A minibinder against the endonuclease VapC

Our starting design was a 69-residue minibinder that sat with its first helix laid against the target, the tRNA(fMet)-specific endonuclease VapC from the Terrabacteria group.

The target sequence was: MVTPYFFDSSALVKRYITESGTRWVTALTAPESAHSLLIARITWVEILSALARQQREGAVTAVQLLQAVQSFRYDLDTQYQVVELTPDLAEYAGHLVRAYPLRAYDAIQLAAALRVQAVLARAHATPLTFVCADERLLTVAQSAGLRVANPNTTP

The starting binder was: LDENLVAKMKAHRLKNLIRRLVEQASEYRRHPGSPKARRGYERALRVYLKHKKEVPPEEVAELWREVLQ

This is the structural model for those sequences.
């Protein structure tokens, strides 16, 4: 049985920037693992923003930034399933910011994950695991009924 | 997001496994004496065959065409 994973940007960035949890995220996202990997469309922008910041701060060279962007592009085109930000999803995210103390980006991530989970539940499929390194967002996701995992605290 | 999400997830995963299998088969062909290359190919094949069963045969054929284009 193969678990579907929805990656928040705070967790997925660890695949492209070496930091706490990189080993676990890299193993989970390896192509041979055969996991279904889902992300929100905005994750593309959020990861690129984090990579650009690394270069501006001198943590990586321009060549290293280019290599990371190319790797992310490749994975996006070949591996990740993307949940698009439709008007309906945006309306749902708007409801979530009224129900929970969420930033806009976090509400969109959570909305996408909850909508995927709703479809999986109706289909009697394996439940989604929401992978997130932001403790505040994790707490809200768990309260909303999602299975959760934090790369920073996983053995 | 619609009722076809689970089928789309299975097909998307299988397409990725096909790409991996092609890559590993090529690596093994380049290094036929390498036990590591052989194990990589055999693992990719085994995983592909396991998940192929979840996708209708006509769709499997289409996924192969897409990867090999």
């Amino acid at each position: 049985m193969v678990t579907p994973y929805f990656f928040d940007s705070s967790a997925l960035v660890k695949r492209y920037i070496t930091e706490s949890g990189t080993r676990w995220v890299t193993a989970l996202t390896a192509p041979e693992s055969a996991h279904s990997l889902l992300i929100a469309r905005i994750t593309w922008v959020e990861i690129l923003s984090a990579l650009a910041r690394q270069q501006r701060e001198g943590a990586v060279t321009a060549v290293q930034l280019l290599q990371a962007v190319q790797s992310f592009r490749y994975d996006l085109d070949t591996q990740y399933q993307v949940v698009e930000l439709t008007p309906d999803l945006a309306e749902y995210a708007g409801h979530l910011v009224r129900a929970y103390p969420l930033r806009a980006y976090d509400a969109i991530q959570l909305a996408a994950a909850l909508r995927v989970q709703a479809v999986l539940a109706r289909a009697h499929a394996t439940p989604l695991t929401f992978v997130c390194a932001d403790e505040r967002l994790l707490t809200v996701a768990q309260s909303a009924g999602l299975r959760v995992a934090n790369p920073n605290t996983t053995p | 997001l619609d009722e076809n999400l689970v089928a789309k997830m299975k097909a998307h995963r299988l397409k990725n496994l096909i790409r991996r299998l092609v890559e590993q088969a090529s690596e093994y062909r380049r290094h036929p004496g390498s036990p590591k290359a052989r194990r990589g190919y055999e693992r990719a094949l085994r995983v592909y065959l396991k998940h192929k069963k979840e996708v209708p045969p006509e769709e499997v054929a289409e996924l192969w065409r897409e990867v090999l284009q």

All structures and binding effects here were a computer model's estimates, plausible but never measured.

At one end, the binder's Leu1, Leu5 and Met9 rested on a largely nonpolar patch of the target that included Pro4, Val83, Val116, Val119 and Leu120. Further along, the binder's His12 and Arg19 hydrogen-bonded to the target's backbone at Gln79 and Thr78, respectively. Binder residues Arg13 and Leu17 leaned on Ala34 in a target loop, and Arg20 formed a salt bridge with the target's Glu32. Each mutant was made from the best design so far, the incumbent, and compared with it.

1. We began with Arg13Asp, in the first helix, where the arginine lay against the target's Ala34. For this change, predicted binding was far lower, and the starting design stayed. The mutant could not be placed on the target with confidence. Trading a long, positive side chain for a short, negative one may have been costly beside a loop offering backbone oxygens.

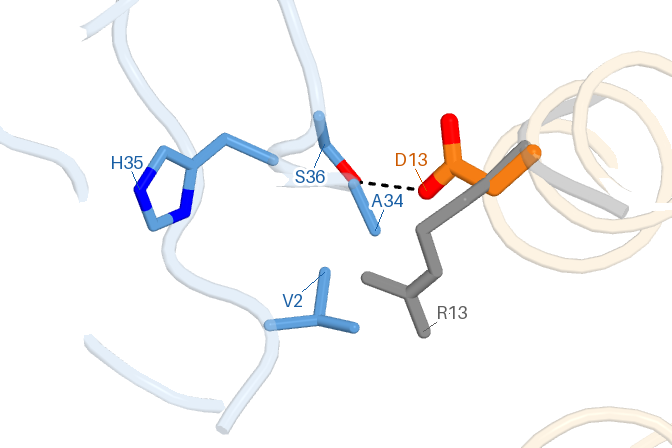
Arg13Asp is shown with target Val2, Ala34, His35 and Ser36, the old side chain in gray, the new one in orange and the target's residues in blue. Here and below, any dashes link polar atoms that lie close in one sampled model; the discussion ignores those that don't recur across predictions.

2. Met9Arg replaced a first-helix methionine that nestled among the target's Pro4, Gln81 and Leu120. In the prediction, it underperformed the incumbent and was dropped. No reliable bound arrangement emerged, but a charged group would presumably have been hard to bury in such nonpolar surroundings.

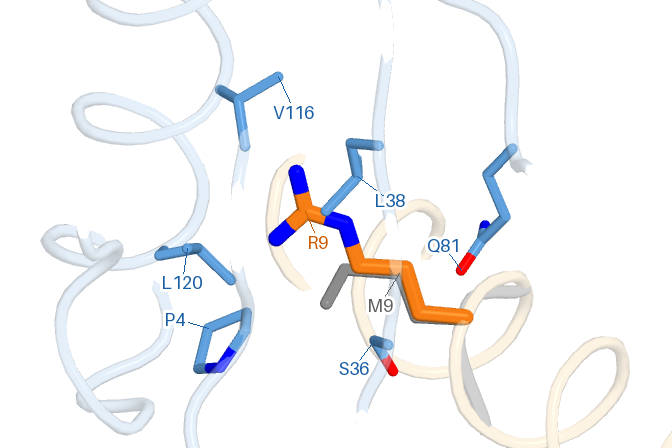
Met9Arg is laid onto the earlier design's pose, among target residues including Pro4, Gln81 and Leu120.

3. Val47Ala took us to the second helix, where the valine only grazed the target's Ala34. In the modelled complex, this mutant bound about as favorably as the incumbent, which stayed. The alanine made no lasting contact, and there had probably been little to lose.

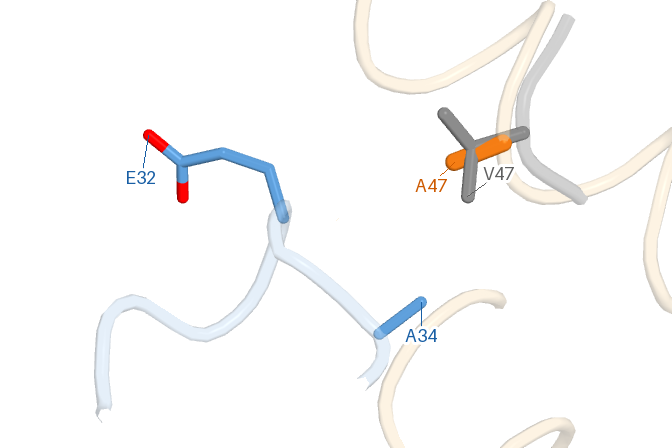
Val47Ala is shown with target Glu32 and Ala34.

4. Leu5Phe enlarged a first-helix residue that touched the target's Val116 and Val119. With this change, the target was expected to be held more tightly, and the mutant became the incumbent. The phenylalanine kept both valines and reached Leu38 on a target strand, while the binder's Met9 picked up target Ser36. The larger ring probably filled the nonpolar patch more completely.

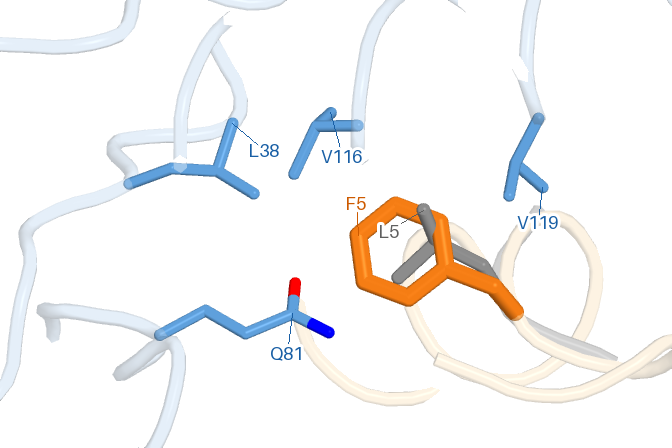
Leu5Phe appears with target Leu38, Gln81, Val116 and Val119.

5. His12Ile changed a first-helix histidine that, in this incumbent, lay along the target's Gln79, Tyr80 and Gln81 and hydrogen-bonded to the Tyr80 backbone. Our model suggested that recognition was essentially unaffected, and His12 stayed. Isoleucine still touched both glutamines but could not make the hydrogen bond. Nearby, binder Asn16 lost a hydrogen bond to target Gln79, while the binder's Phe5 backbone gained one to target Gln81, so gains and losses may have cancelled.

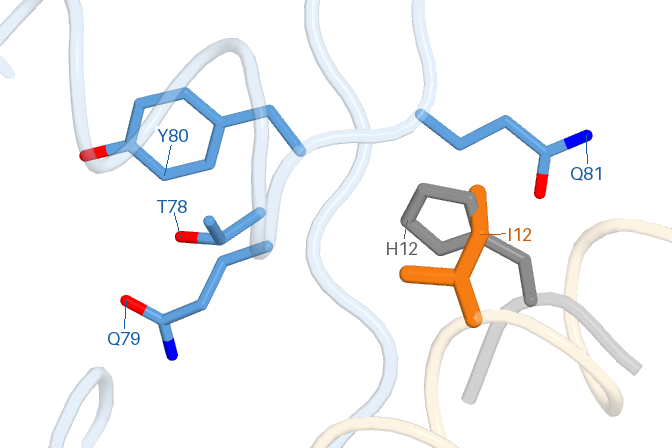
His12Ile is shown beside target Thr78, Gln79, Tyr80 and Gln81.

6. Val6Lys altered a valine early in the first helix that rested against the target's Ala123 and Ala125. In the prediction, the change seemed to hurt badly, and it was discarded. The model found no convincing placement for the mutant. A close fit against small nonpolar residues plausibly left no room for a long side chain whose charge needed water.

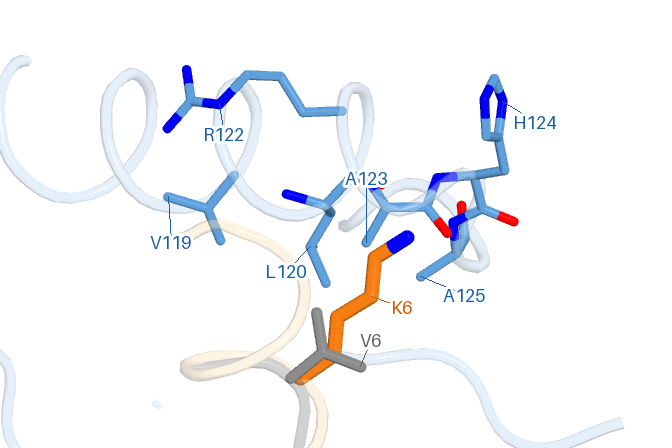
Val6Lys is laid onto the earlier design's pose, near target residues including Ala123 and Ala125.

7. Arg43Leu replaced a second-helix arginine that had no consistent contact with the target. For this mutant, predicted binding was higher, and it became the incumbent, carrying Leu5Phe along. The leucine settled against target Glu32, and binder Arg20 gained target Pro31, although binder His12 let go of target Gln79. You might have expected arginine to suit a glutamate, but no steady salt bridge had formed. Leucine perhaps fitted better against the carbon portion of that side chain.

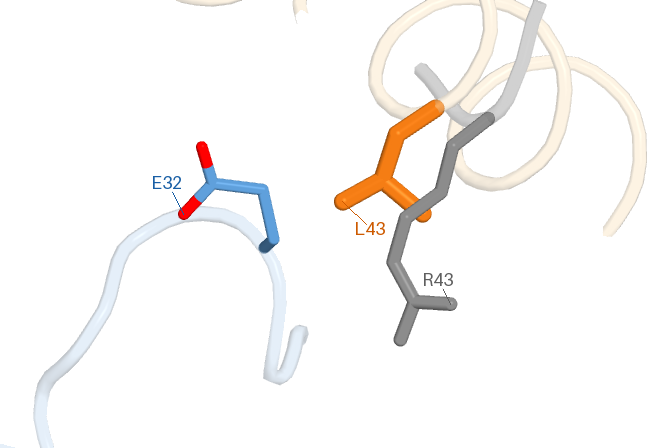
Arg43Leu is shown with target Glu32.

8. Arg13Lys returned to the first-helix arginine, which now touched the target's Val2 and Ala34 and hydrogen-bonded to its Ser36. The mutant's computed standing roughly matched the incumbent's, so Arg13 remained. Lysine stayed against Ala34 and hydrogen-bonded to its backbone. Taken with the aspartate result, this suggested that a long, positively charged hydrogen-bond donor suited the loop.

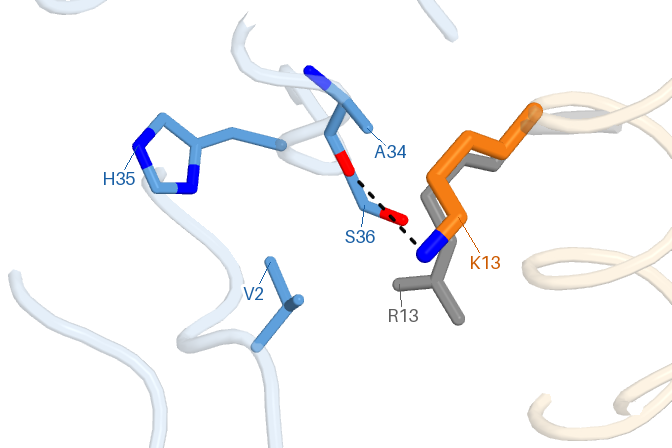
Arg13Lys appears with target Val2, Ala34, His35 and Ser36.

9. His51Asp changed a second-helix histidine that leaned on the target's Val2 and Ala34. In the modelled complex, the mutant bound less favorably than the incumbent and was set aside. The aspartate had no stable contact with the target. Binder Arg13 gained a hydrogen bond to the target's Ala34 backbone, but that apparently did not make up for losing the ring's packing.

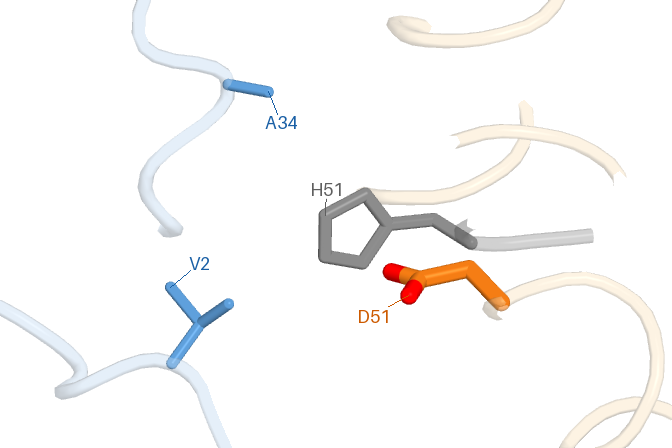
His51Asp is shown with target Val2 and Ala34.

10. Arg19Leu replaced the first-helix arginine that both touched the target's Thr78 and hydrogen-bonded to its backbone. Had we adopted it, the target would have been held more weakly, according to the model, so Arg19 stayed. Leucine still touched Thr78, but its side chain could donate no hydrogen bond, and that lost polar interaction was the likely cost.

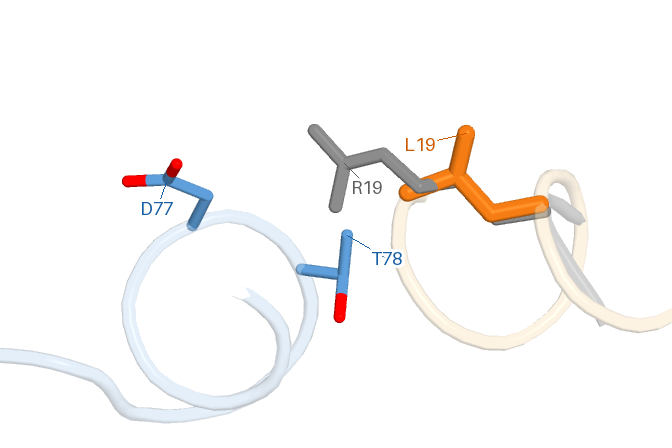
Arg19Leu is shown beside target Asp77 and Thr78.

11. Leu1Glu took us to the loop at the binder's amino terminus, where the leucine lay against the target's Arg115 and Val116. Our model suggested that the change hindered recognition, and it was not kept. The glutamate made no steady contact, even with Arg115. Binder Asp2 gained a salt bridge to target Arg122, but binder Phe5 lost target Leu38. Removing the nonpolar anchor may have shifted this end of the binder.

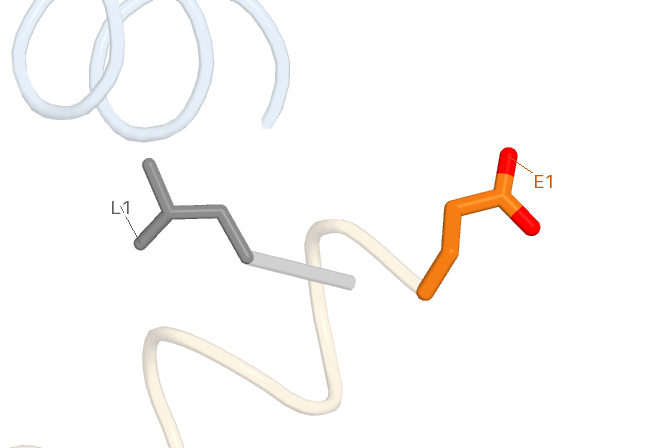
Leu1Glu is shown with the old binder laid onto the new pose and no target residue close enough to draw.

12. Leu17Phe enlarged a first-helix leucine that rested on the target's Ala34. The change seemed to hurt predicted binding severely, and Leu17 stayed. The ring still touched Ala34, and binder Phe5 and His12 gained contacts, but binder Met9, Arg13 and Asn16 lost their packing against target Pro4, Ala34 and Gln79, respectively. The extra bulk probably disturbed how the helix was seated.

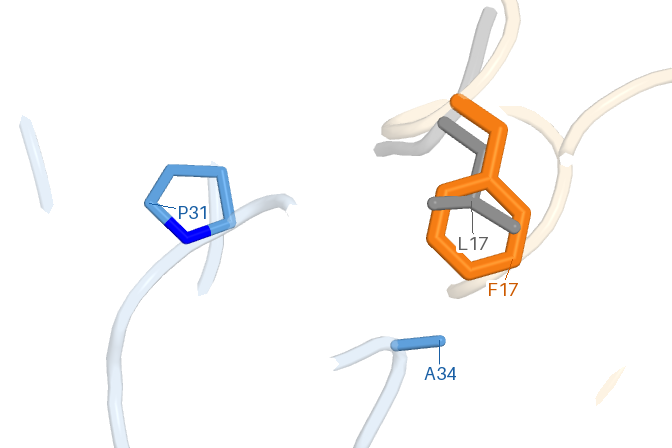
Leu17Phe appears with target Pro31 and Ala34.

13. Arg13Trp put an aromatic side chain in place of the arginine that met the target's Val2, Ala34 and Ser36. For this change, computed binding was far lower, and the incumbent stood. There was no trustworthy bound structure to inspect. With lysine tolerated and both aspartate and tryptophan strongly disfavored, the position appeared to need a slender, flexible, positive side chain.

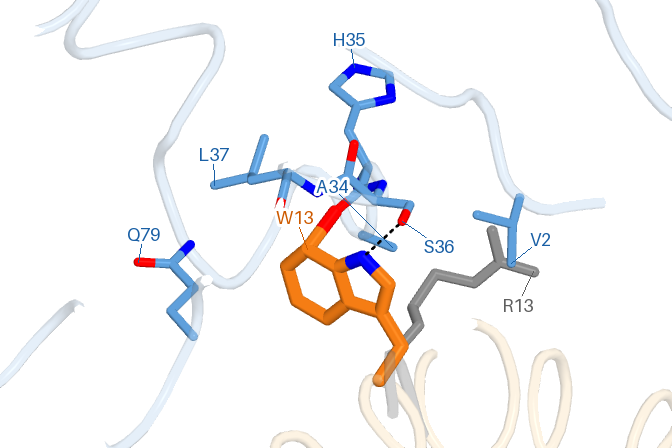
Arg13Trp is shown among target residues including Val2, Ala34, Ser36 and Gln79.

14. Leu1Trp revisited the terminal leucine that touched the target's Arg115 and Val116. In the prediction, it fell far short of the incumbent and was dropped. Notice that the tryptophan kept both contacts and added target Val83 and Val119, so the contacts did not explain the result. Of the residues tried here, medium-sized, nonpolar leucine fared best.

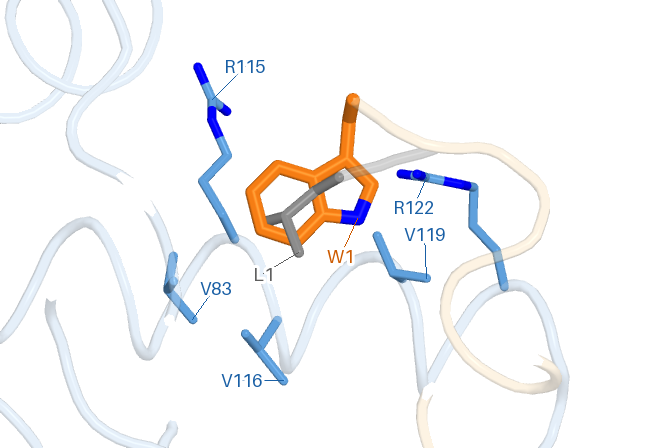
Leu1Trp appears with target Val83, Arg115, Val116, Val119 and Arg122.

15. Asn16Tyr changed a first-helix asparagine that touched the target's Gln79 and hydrogen-bonded to its backbone. In the modelled complex, this mutant bound far more favorably, and it became the incumbent. The tyrosine spanned target Pro31, Thr78 and Gln79. Binder Phe5 also gained target Gln81, and binder Arg13 hydrogen-bonded to the target's Ala34 backbone. The broader packing apparently outweighed the loss of both the asparagine's hydrogen bond and the one from binder Arg19 to target Thr78.

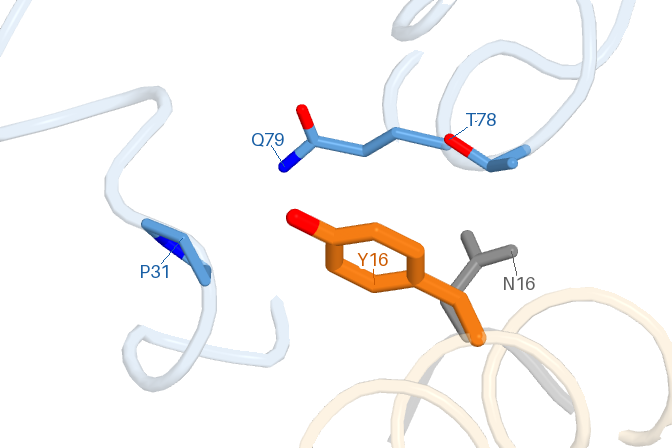
Asn16Tyr is shown with target Pro31, Thr78 and Gln79.

16. Leu43His replaced the second-helix leucine that sat against the target's Glu32. With histidine there, the target was expected to be held more weakly, so Leu43 was retained. The histidine still touched Glu32, while binder Arg13 lost its packing on target Ala34. Since leucine had now outranked both arginine and histidine, an aliphatic side chain seemed to fit this spot better than a polar one.

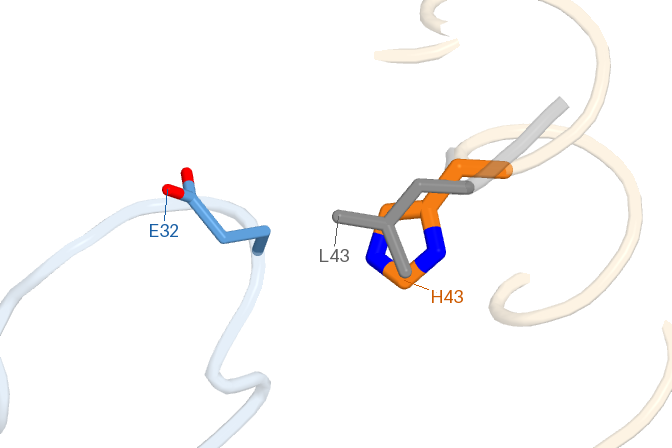
Leu43His is shown beside target Glu32.

17. Lys8Asn shortened a first-helix lysine that just brushed the target's Gln81. Our model suggested little effect on recognition, and the incumbent stayed. The asparagine was equally marginal, and although binder Phe5 lost target Gln81 and binder Met9 lost target Leu120, no clear penalty followed. This position probably lay too near the edge of the interface to matter much.

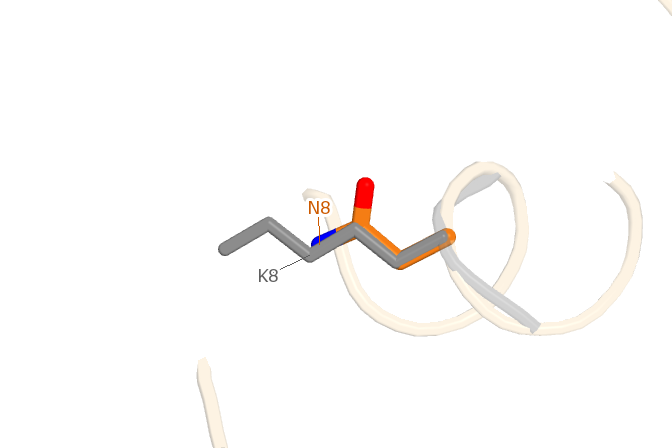
Lys8Asn is shown with no target residue close enough to draw.

18. Glu23Ile replaced a first-helix glutamate that hydrogen-bonded to the target's Tyr74. The change seemed to do next to nothing to predicted binding, and it was not carried forward. Isoleucine gave up the hydrogen bond and only skimmed Tyr74. That bond was perhaps worth little at the rim, where water could compete for both partners.

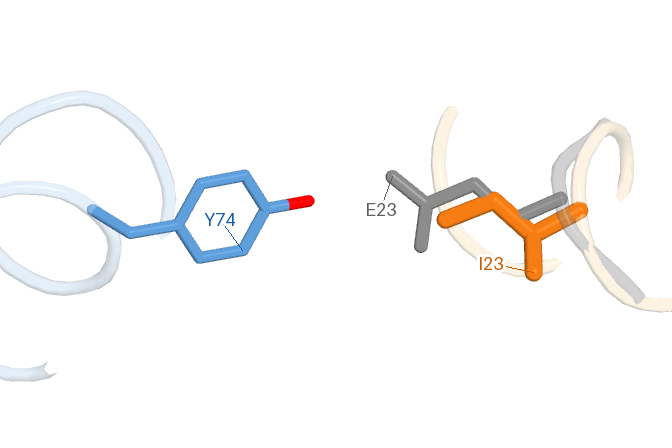
Glu23Ile appears with target Tyr74.

That left mutant 15 as the best design overall. It carried Leu5Phe, Asn16Tyr and Arg43Leu, had a confidently modelled interface, and was predicted to bind far better than the starting design.

Its sequence was: LDENFVAKMKAHRLKYLIRRLVEQASEYRRHPGSPKARRGYELALRVYLKHKKEVPPEEVAELWREVLQ

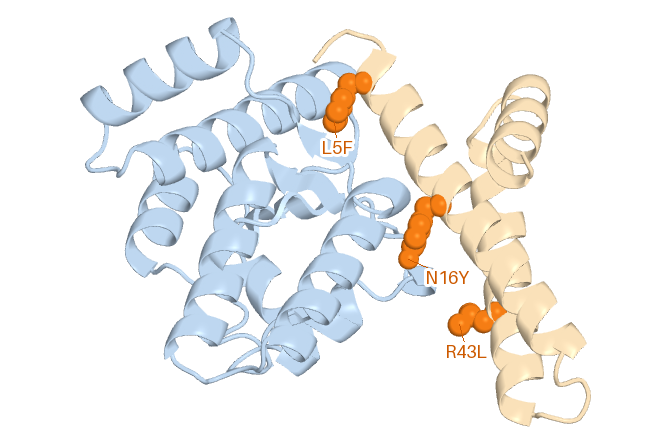
The whole final complex is shown with the target in pale blue, the binder in pale orange and the side chains that differ from the start as orange spheres.

So what did this target want from a binder? At the amino-terminal end, the predictions favored nonpolar side chains of the appropriate size: binder Leu1, Phe5, Val6 and Met9, covering the target surface around Leu38, Val116, Val119, Leu120 and Ala125. In the middle of the first helix, they favored a tyrosine ring at position 16, reaching across target Pro31, Thr78 and Gln79, with arginine or lysine at 13 and leucine at 17 facing the target's Ala34 loop. Arginine was preferred to leucine at binder position 19, though that comparison came before Tyr16 was in place. The binder's Arg20 kept its salt bridge to target Glu32 but was never varied. From the second helix, the predictions favored Leu43 against target Glu32, and His51 against target Val2 and Ala34.

Binder positions 8, 12, 23 and 47 each tolerated the one alternative tried. The predictions argued against putting charge at positions 1, 6 and 9, aspartate at 13 or 51, polar residues at 43, and bulky aromatics at 1, 13 or 17. Larger rings were favored at 5 and 16, where the target apparently had both room for them and more surface within reach.